# Side-chain swaps in a minibinder against allene oxide cyclase

The target was allene oxide cyclase from an Actinomycetes bacterium.

Target sequence: MRKTLLAVTAGLGLGLIGGSATLGSTELTKPGTIRLTTRGLAEQFVDRAGPGRGAGDMIVIRELLYNKAITRKAIGHAELVCTYTGEFSRQCNGTFSLPRGKIVVAGALVYRQFYVLAVVGGTGLYDNVRGSLTVTLLERSPRRDLVFFRLIV

Starting minibinder: MVEINEDDDDDDDDDDERIKYAELLYKAFERFLEKGSMSPENQRLLFEAYHAQLNGDIEEFKRLMKELEKR

The two are predicted to dock like this:
């Protein structure tokens, strides 16, 4: 009793589609820029590692986003969660929620005065976006930052 | 997607000198990142400029920005 193999294996090419995320590269020759200011809404420290800031501690950050000075209506919000990797260093993930979509950021930071995070994706208008988020401290109390996205697809 | 509309709102905001100075610092920081010129000396100058701006020492800030522009 021999089974004829095979002919069915003709289905071998079926699963492959060339999942090509072909880019519109000509539209990427000029990176898009978004300039925002932020105002801190909440900062919740989660002490997991004993007194003081140390590895394993976490901080949850909520912010309002503005096109211009904070005296205008907020246009969105951001939420970030950072895990400390030392006394000062921390690994962060965050999402900036804007009227036309979301921008997702990640990376490590040390200096609170200025830092850069990677843009790792987005939704809506920002689908397939990559780039950088640069943050510079504007004011300490209340916390305000100047934020620049430089985006490419 | 060359144009991202989220920051094209040009409503009349208050003239926030603090935002103006922070934008100058952002531009210097971005220039160093793009050129790969974040040397120890350039980092130190940038830190000092950020500290001067945050402390309201505008004369020191302006002096440091002139130094940064030479780099």
């Amino acid at each position: 009793m021999r089974k004829t193999l095979l002919a069915v294996t003709a289905g071998l090419g079926l699963g492959l589609i060339g999942g090509s995320a072909t880019l519109g590269s000509t539209e990427l020759t000029k990176p898009g820029t978004i300039r925002l200011t932020t105002r801190g809404l909440a900062e919740q420290f989660v002490d997991r590692a004993g007194p003081g800031r140390g590895a394993g501690d976490m901080i949850v950050i909520r912010e309002l986003l503005y096109n211009k000075a904070i005296t205008r209506k907020a246009i969105g919000h951001a939420e970030l969660v950072c895990t400390y990797t030392g006394e000062f260093s921390r690994q962060c993930n965050g999402t900036f929620s804007l009227p036309r979509g979301k921008i997702v950021v990640a990376g490590a930071l040390v200096y609170r005065q200025f830092y850069v995070l990677a843009v790792v994706g987005g939704t809506g208008l920002y689908d397939n976006v990559r780039g950088s988020l640069t943050v510079t401290l504007l004011e300490r109390s209340p916390r305000r930052d100047l934020v620049f996205f430089r985006l490419i697809v | 997607m060359v144009e991202i509309n989220e920051d094209d709102d040009d409503d009349d905001d208050d003239d926030d000198e603090r935002i103006k100075y922070a934008e100058l610092l952002y531009k210097a920081f971005e220039r160093f990142l793009e050129k790969g010129s974040m040397s120890p000396e350039n980092q130190r100058l940038l830190f000092e400029a950020y500290h001067a701006q945050l402390n309201g020492d505008i004369e020191e800030f302006k002096r440091l920005m002139k130094e940064l522009e030479k780099r």

All structures and binding effects here were inferred by computation, and none was observed in an experiment.

## Variant 1: E23A and F47Y

Together, E23A and F47Y likely disfavored complex formation relative to the starting baseline. The swaps removed a negative charge from the binder's helix 1 and added a hydroxyl to a ring in helix 2. Neither design could be placed reliably on the target, so no contacts could explain the drop.

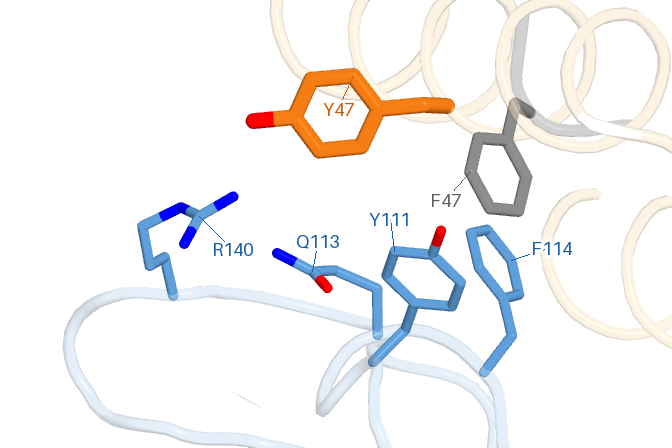
F47Y near target Tyr111, Gln113, Phe114 and Arg140, with the old side chain gray, the new one orange and target residues blue. Here and below, any dashes link polar atoms that lie close in one sampled model; some don't hold up in repeat predictions, and the text doesn't count them.

## Variant 2: I19M

From what the model said, I19M likely diminished binding. It replaced a branched hydrophobic side chain in helix 1 with a more flexible one. The binder's placement stayed uncertain, leaving the cause open.

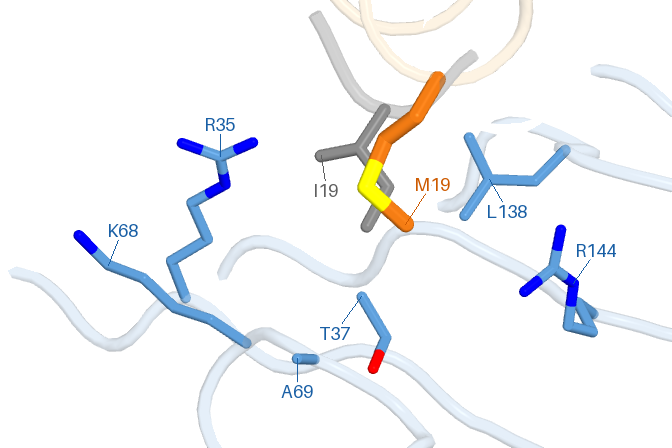
I19M among target residues including Arg35, Thr37 and Leu138.

## Variant 3: E23D

The predicted interaction between the target and the E23D variant suffered. Aspartate kept the charge in helix 1 but shortened its reach. It also generally suits helices less well than glutamate, though there was no dependable complex in which to check a cause.

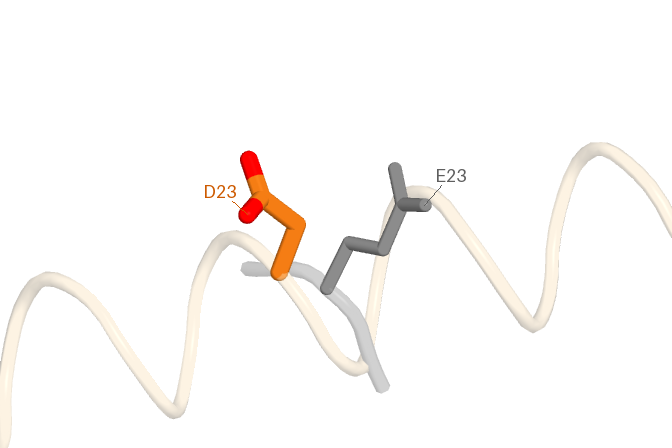
E23D, with the old binder overlaid on the new pose and no target residue near enough to draw.

## Variant 4: E34D

With E34D on the binder, predicted binding went down against the baseline. This was the same shortening farther along helix 1, and again neither design had a trustworthy binding mode to interpret.

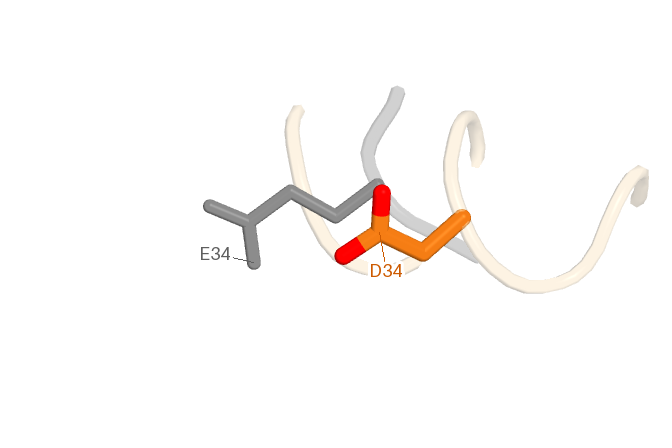
E34D, with the old binder superimposed on the new pose and no target residue in range.

## Variant 5: E6H

E6H came out as affinity-reducing in the prediction. It exchanged an acid in the binder's N-terminal loop for a mostly neutral ring, but the binder still found no clear seat. The starting sequence remained the baseline.

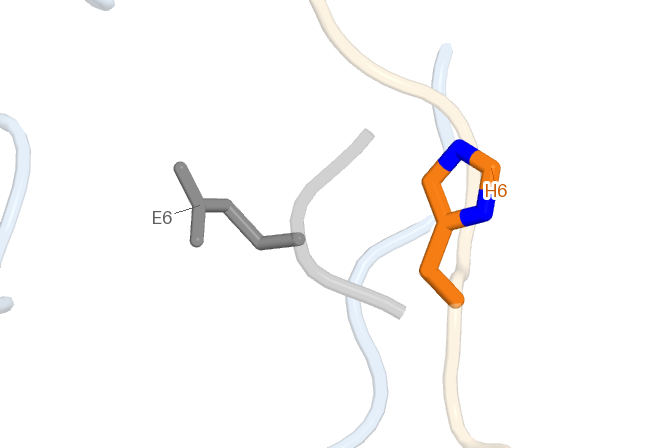
E6H, with the old binder laid over the new pose and no target residue close enough to show.

## Variant 6: F29Y

Here's what F29Y did to this binder: it raised predicted affinity by a wide margin. The complex could now be modelled with confidence, with the binder's Tyr29, in helix 1, resting against Phe114 on a target strand.

Tyrosine preserved the aromatic ring while adding a polar tip, which might suit a partly exposed interface edge. No hydrogen bond appeared for that hydroxyl, however, so the contacts did not fully explain the gain. F29Y entered the baseline.

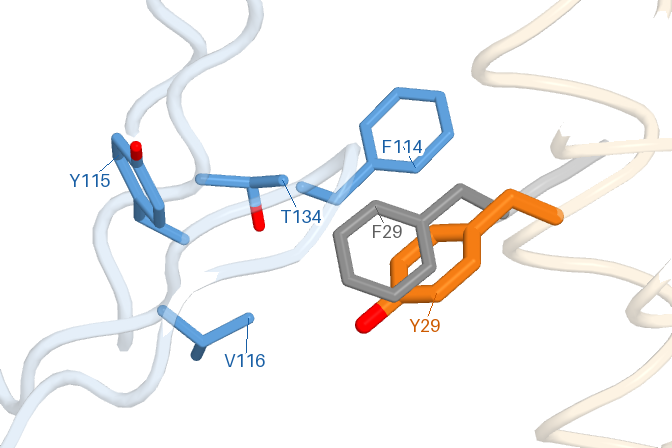
F29Y beside target Phe114, Tyr115, Val116 and Thr134.

## Variant 7: D13R and A22M

D13R with A22M likely left complex formation about where it was. Both sat in helix 1. The binder's Asp13 had grazed target Ala69, whereas Arg13 found no lasting partner. Ala22 had only brushed target Thr136, Leu138 and Leu146, and the longer methionine settled against Thr136 and Leu138 as the binder repositioned. That closer fit came with no net gain, and neither swap was kept.

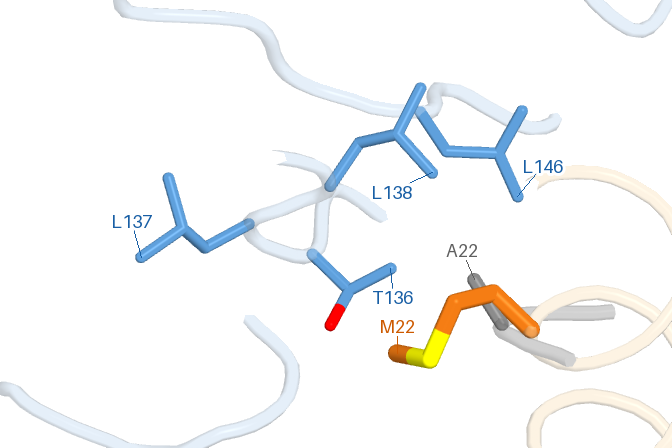
A22M facing target Thr136, Leu137, Leu138 and Leu146.

## Variant 8: L25Y and Q43S

According to the model, L25Y with Q43S likely weakened binding. In helix 1, the binder's Tyr25 leaned on target Phe114 just as leucine had. In helix 2, Ser43 skimmed target Gln113 just as glutamine had. The binder moved, but these unchanged partners offered no clear reason for the decline.

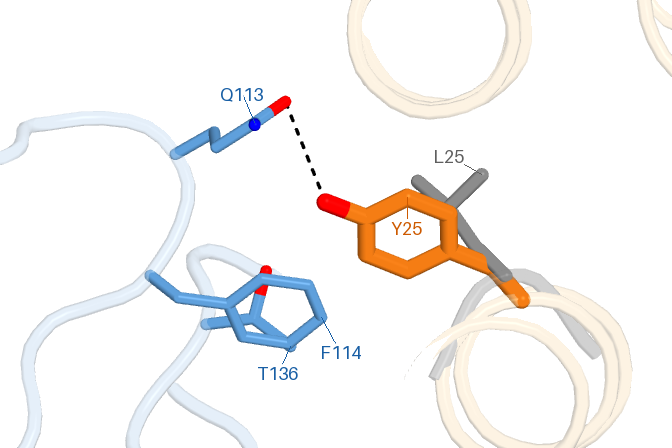
L25Y near target Gln113, Phe114 and Thr136.

## Variant 9: E6F and Y50N

The predicted interaction with the target benefited greatly from E6F and Y50N. The binder's Glu6 had lacked a stable partner, while Phe6 lay along target Ala74, Ile75, Gly76 and His77. In helix 2, Tyr50 had rested on target Gln113 and Leu137. The smaller Asn50 fitted against Thr136 and Leu137 and hydrogen-bonded to the Leu137 backbone, a sensible job for an amide next to a strand.

The binder also resettled. Its Ile4 reached target His77, and its Asp10 reached Tyr66 and Lys68. Meanwhile, binder Asp15 left target Ala69, and binder Leu25 and Tyr26 left Phe114. Either swap, or both, could have driven the gain, and both joined the baseline.

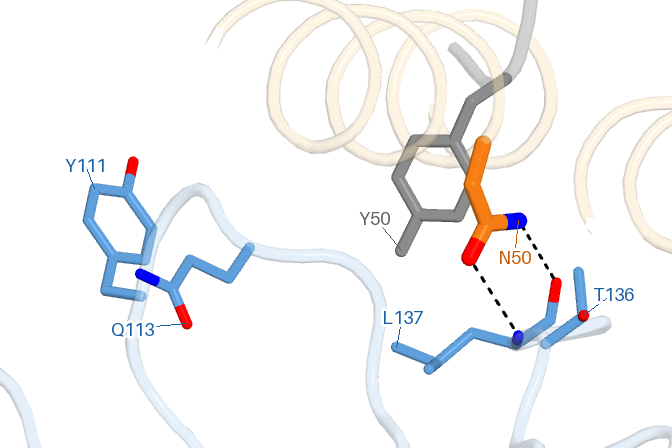
Y50N with target Tyr111, Gln113, Thr136 and Leu137.

## Variant 10: I19F and E23K

With I19F and E23K in helix 1, predicted binding fell far below the baseline. The binder's Ile19 had nestled against target Thr37 and Leu138, and Glu23 had formed a salt bridge with target Arg35. The variant could no longer be placed reliably. A bulky ring may have crowded the first site, or lysine may have repelled the arginine, but the two effects could not be separated.

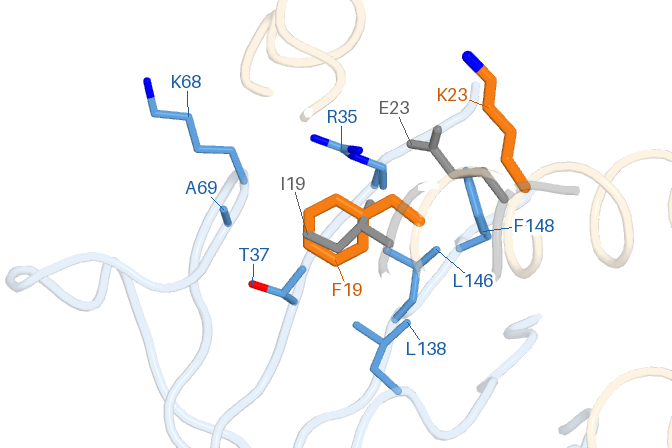
I19F and E23K near target residues including Arg35, Thr37, Leu138 and Leu146.

## Variant 11: E30I

E30I was computed to be roughly affinity-neutral. The binder's Glu30, in helix 1, had formed a salt bridge with target Arg150. Isoleucine gave up the charge but still lay against that arginine, while binder Tyr26 lost touch with it. Either the bridge contributed little or nonpolar contact made up for it. The baseline kept Glu30.

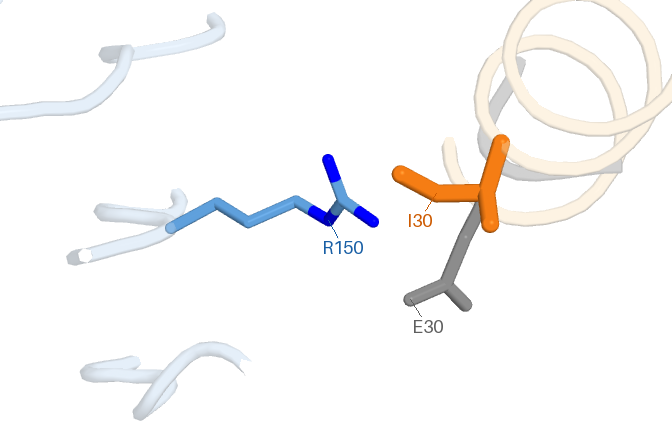
E30I next to target Arg150.

## Variant 12: V2Y and E48W

Here's what V2Y and E48W did together: they sharply lowered predicted affinity. Val2 in the binder's loop had touched target His77, and Glu48 in helix 2 had paired with the charge of target Arg112. With large aromatics at both positions, no convincing complex emerged. Added bulk or the missing salt bridge might have been responsible.

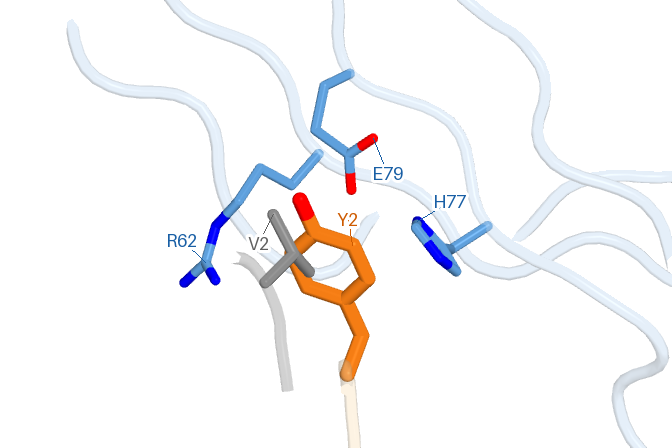
V2Y near target Arg62, His77 and Glu79, with the variant overlaid on the earlier design's pose.

## Variant 13: D13W and F47Y

D13W with F47Y likely disfavored complex formation, and strongly so. The binder's Asp13 had made a salt bridge with target Arg72, whereas tryptophan leaned on Tyr66. Binder Phe47 had contacted target Tyr111, Arg112, Gln113 and Tyr115. Tyrosine kept Tyr111 and Gln113 but exchanged the others for Phe114.

As the binder moved, its Ile4 left target His77, and its Asp10 lost both Tyr66 and a backbone hydrogen bond with Arg72. F47Y had now appeared in two unfavorable variants, though never alone.

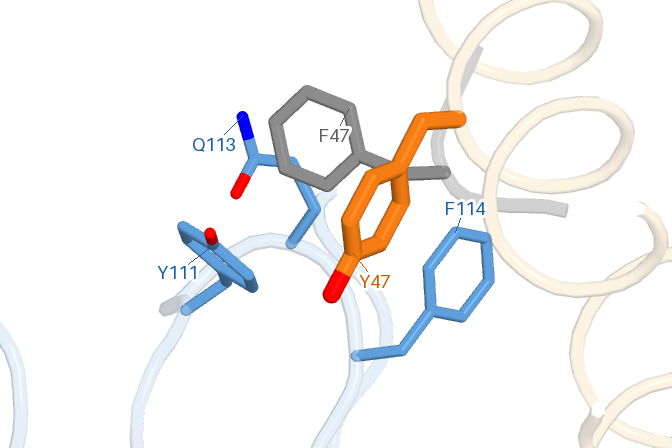
F47Y by target Tyr111, Gln113 and Phe114, with the old binder overlaid on the new pose.

## Variant 14: E30R and E48L

Going by the model, E30R with E48L likely had little effect on binding. The binder's Arg30 stayed against target Arg150 despite their like charges, and Leu48 had no consistent partner, so the salt bridges to Arg150 and Arg112 both vanished.

In the rearranged complex, binder Glu23 lay against target Arg35 and Leu146, and binder Leu25 regained Phe114. The binder's Ile4 and Asp10 left target His77, Tyr66 and Lys68. Those gains may have offset the losses, and neither salt bridge looked indispensable. The baseline did not change.

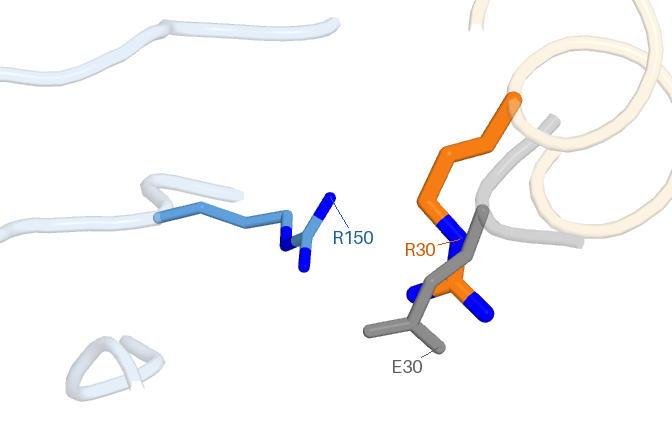
E30R alongside target Arg150.

## Variant 15: D12P and D15E

The modelled interaction suffered badly in the D12P and D15E variant. Proline removed a loop charge that had sat unfavorably near target Glu139, but made no lasting contact itself. In helix 1, the binder's Asp15 had bridged to target Lys68 and Arg144. Glutamate kept only the Arg144 bridge and remained near Glu139.

The binder shifted too, with Ile4 and Asp10 leaving target His77, Tyr66 and Lys68. Proline's rigid backbone or the longer acid could have disturbed the fit.

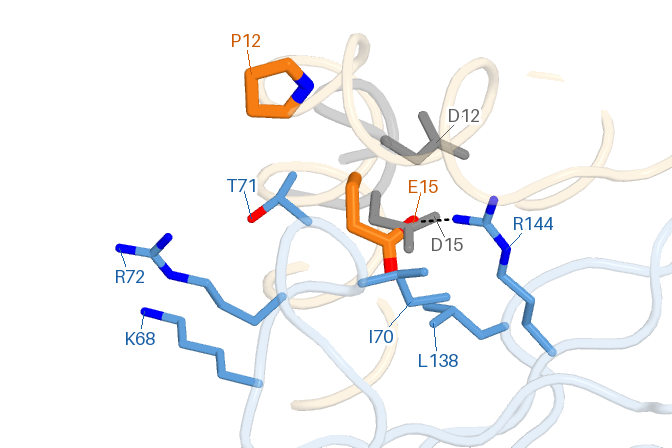
D15E and D12P near target residues including Lys68, Arg72 and Arg144.

## Variant 16: A22H

With A22H on the binder, predicted binding dropped steeply. Ala22 had tucked against target Thr136 and Leu146, and with histidine the placement became unreliable. Methionine had been tolerated here alongside D13R on an earlier baseline, so size alone may not have been the problem. A rigid, polar ring probably fitted this close, largely nonpolar spot poorly.

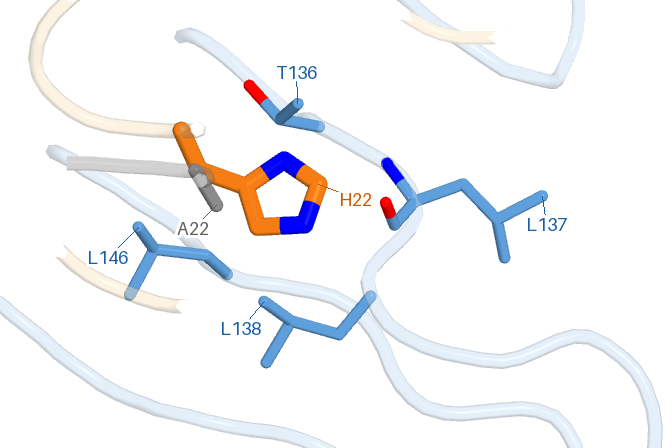
A22H facing target Thr136, Leu137, Leu138 and Leu146.

## Variant 17: I4H

The prediction marked I4H as strongly affinity-reducing. Ile4 in the binder's loop had rested on target Leu64 and His77, while histidine held on to neither. The binder moved, and its Asp10 lost a salt bridge with target Lys68 and the backbone hydrogen bond with Arg72. Isoleucine seemed to have been a hydrophobic anchor for this arrangement of the loop.

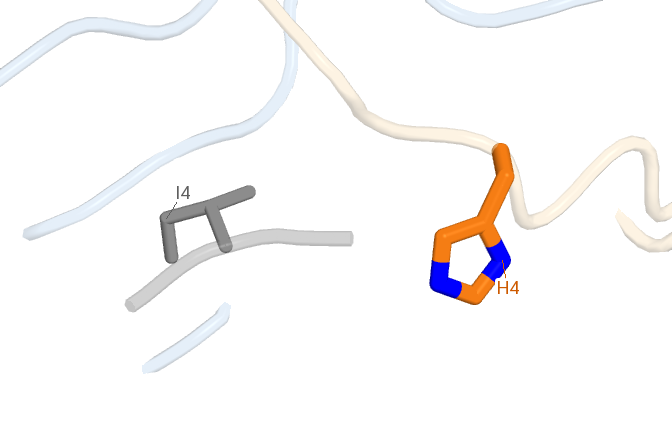
I4H, with the old binder placed on the new pose and no target residue within drawing range.

## Variant 18: Y26Q

Here's what Y26Q did: it raised predicted affinity. The binder's Tyr26, in helix 1, had lain across target Thr134, Phe148 and Arg150. Glutamine fitted against Thr134, Thr136 and Leu146, hydrogen-bonding to Thr136 and to the backbones of Thr134 and Leu146. A slim amide that both donates and accepts hydrogen bonds plausibly suited these strands better than a broad ring.

The binder readjusted, bringing its Glu23 onto target Leu146, Leu25 onto Phe114 and Tyr29 onto Tyr115. Its Ile4 and Asp10 left target His77, Tyr66 and Lys68, so those loop contacts were apparently not required in every arrangement. Y26Q was kept.

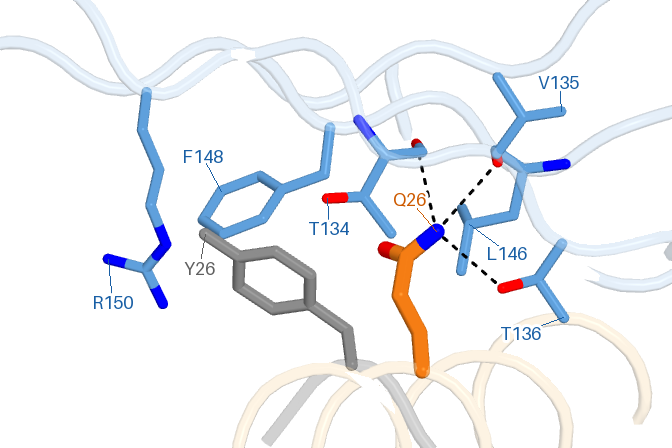
Y26Q among target residues including Thr134, Thr136, Leu146 and Phe148.

## The resulting design

The best design overall carried E6F, Y26Q, F29Y and Y50N. Its predicted binding was far better than that of the start, and its interface was modelled with confidence.

Final sequence: MVEINFDDDDDDDDDDERIKYAELLQKAYERFLEKGSMSPENQRLLFEANHAQLNGDIEEFKRLMKELEKR

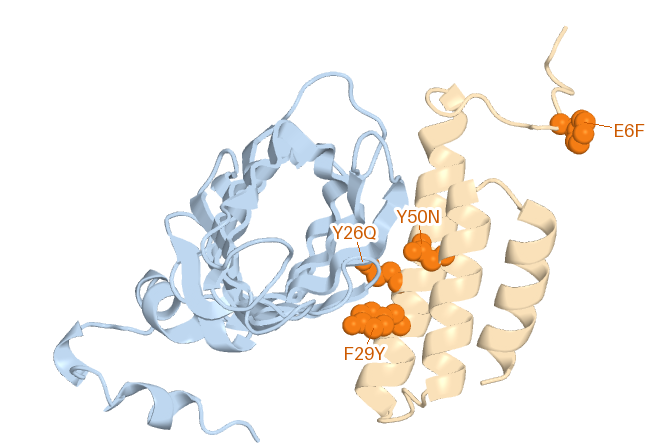
The whole final complex, with the target pale blue, the binder pale orange and side chains that differ from the start as orange spheres.

## What this target wants from a binder

The predictions favored two helices combining hydrophobic cover with amides that could reach the target's backbone. Target Phe114 was a hub, contacted by binder Leu25, Tyr29, Leu46, Phe47 and Asn50. Tyrosine over phenylalanine at binder position 29 was the largest gain traceable to a single swap. Binder Leu33 covered target Val116, Ile19 covered Thr37 and Leu138, and Leu54 lay along Leu137 through Arg140.

Glutamine was favored at binder position 26, bonding to target Thr134, Thr136 and Leu146. Asn50 did similar work at the Leu137 backbone, although it arrived with Phe6, which made no clear contact in the final model. Binder Gln53 bonded to the target's Leu138 backbone, and His51 and Asn55 to Arg140. These, like the leucines at 33, 46 and 54, were never varied.

Salt bridges joined binder Asp15 to target Arg144, Arg18 to Glu139, and Glu30 to Arg150. Position 30 was permissive, tolerating isoleucine and, alongside E48L, arginine.

The predictions argued most clearly against histidine at binder positions 4 and 22, where isoleucine and alanine fared much better. Pairs that put aromatics at 2, 13, 19 or 48, or proline at 12, also did poorly, though no individual swap in them could be blamed.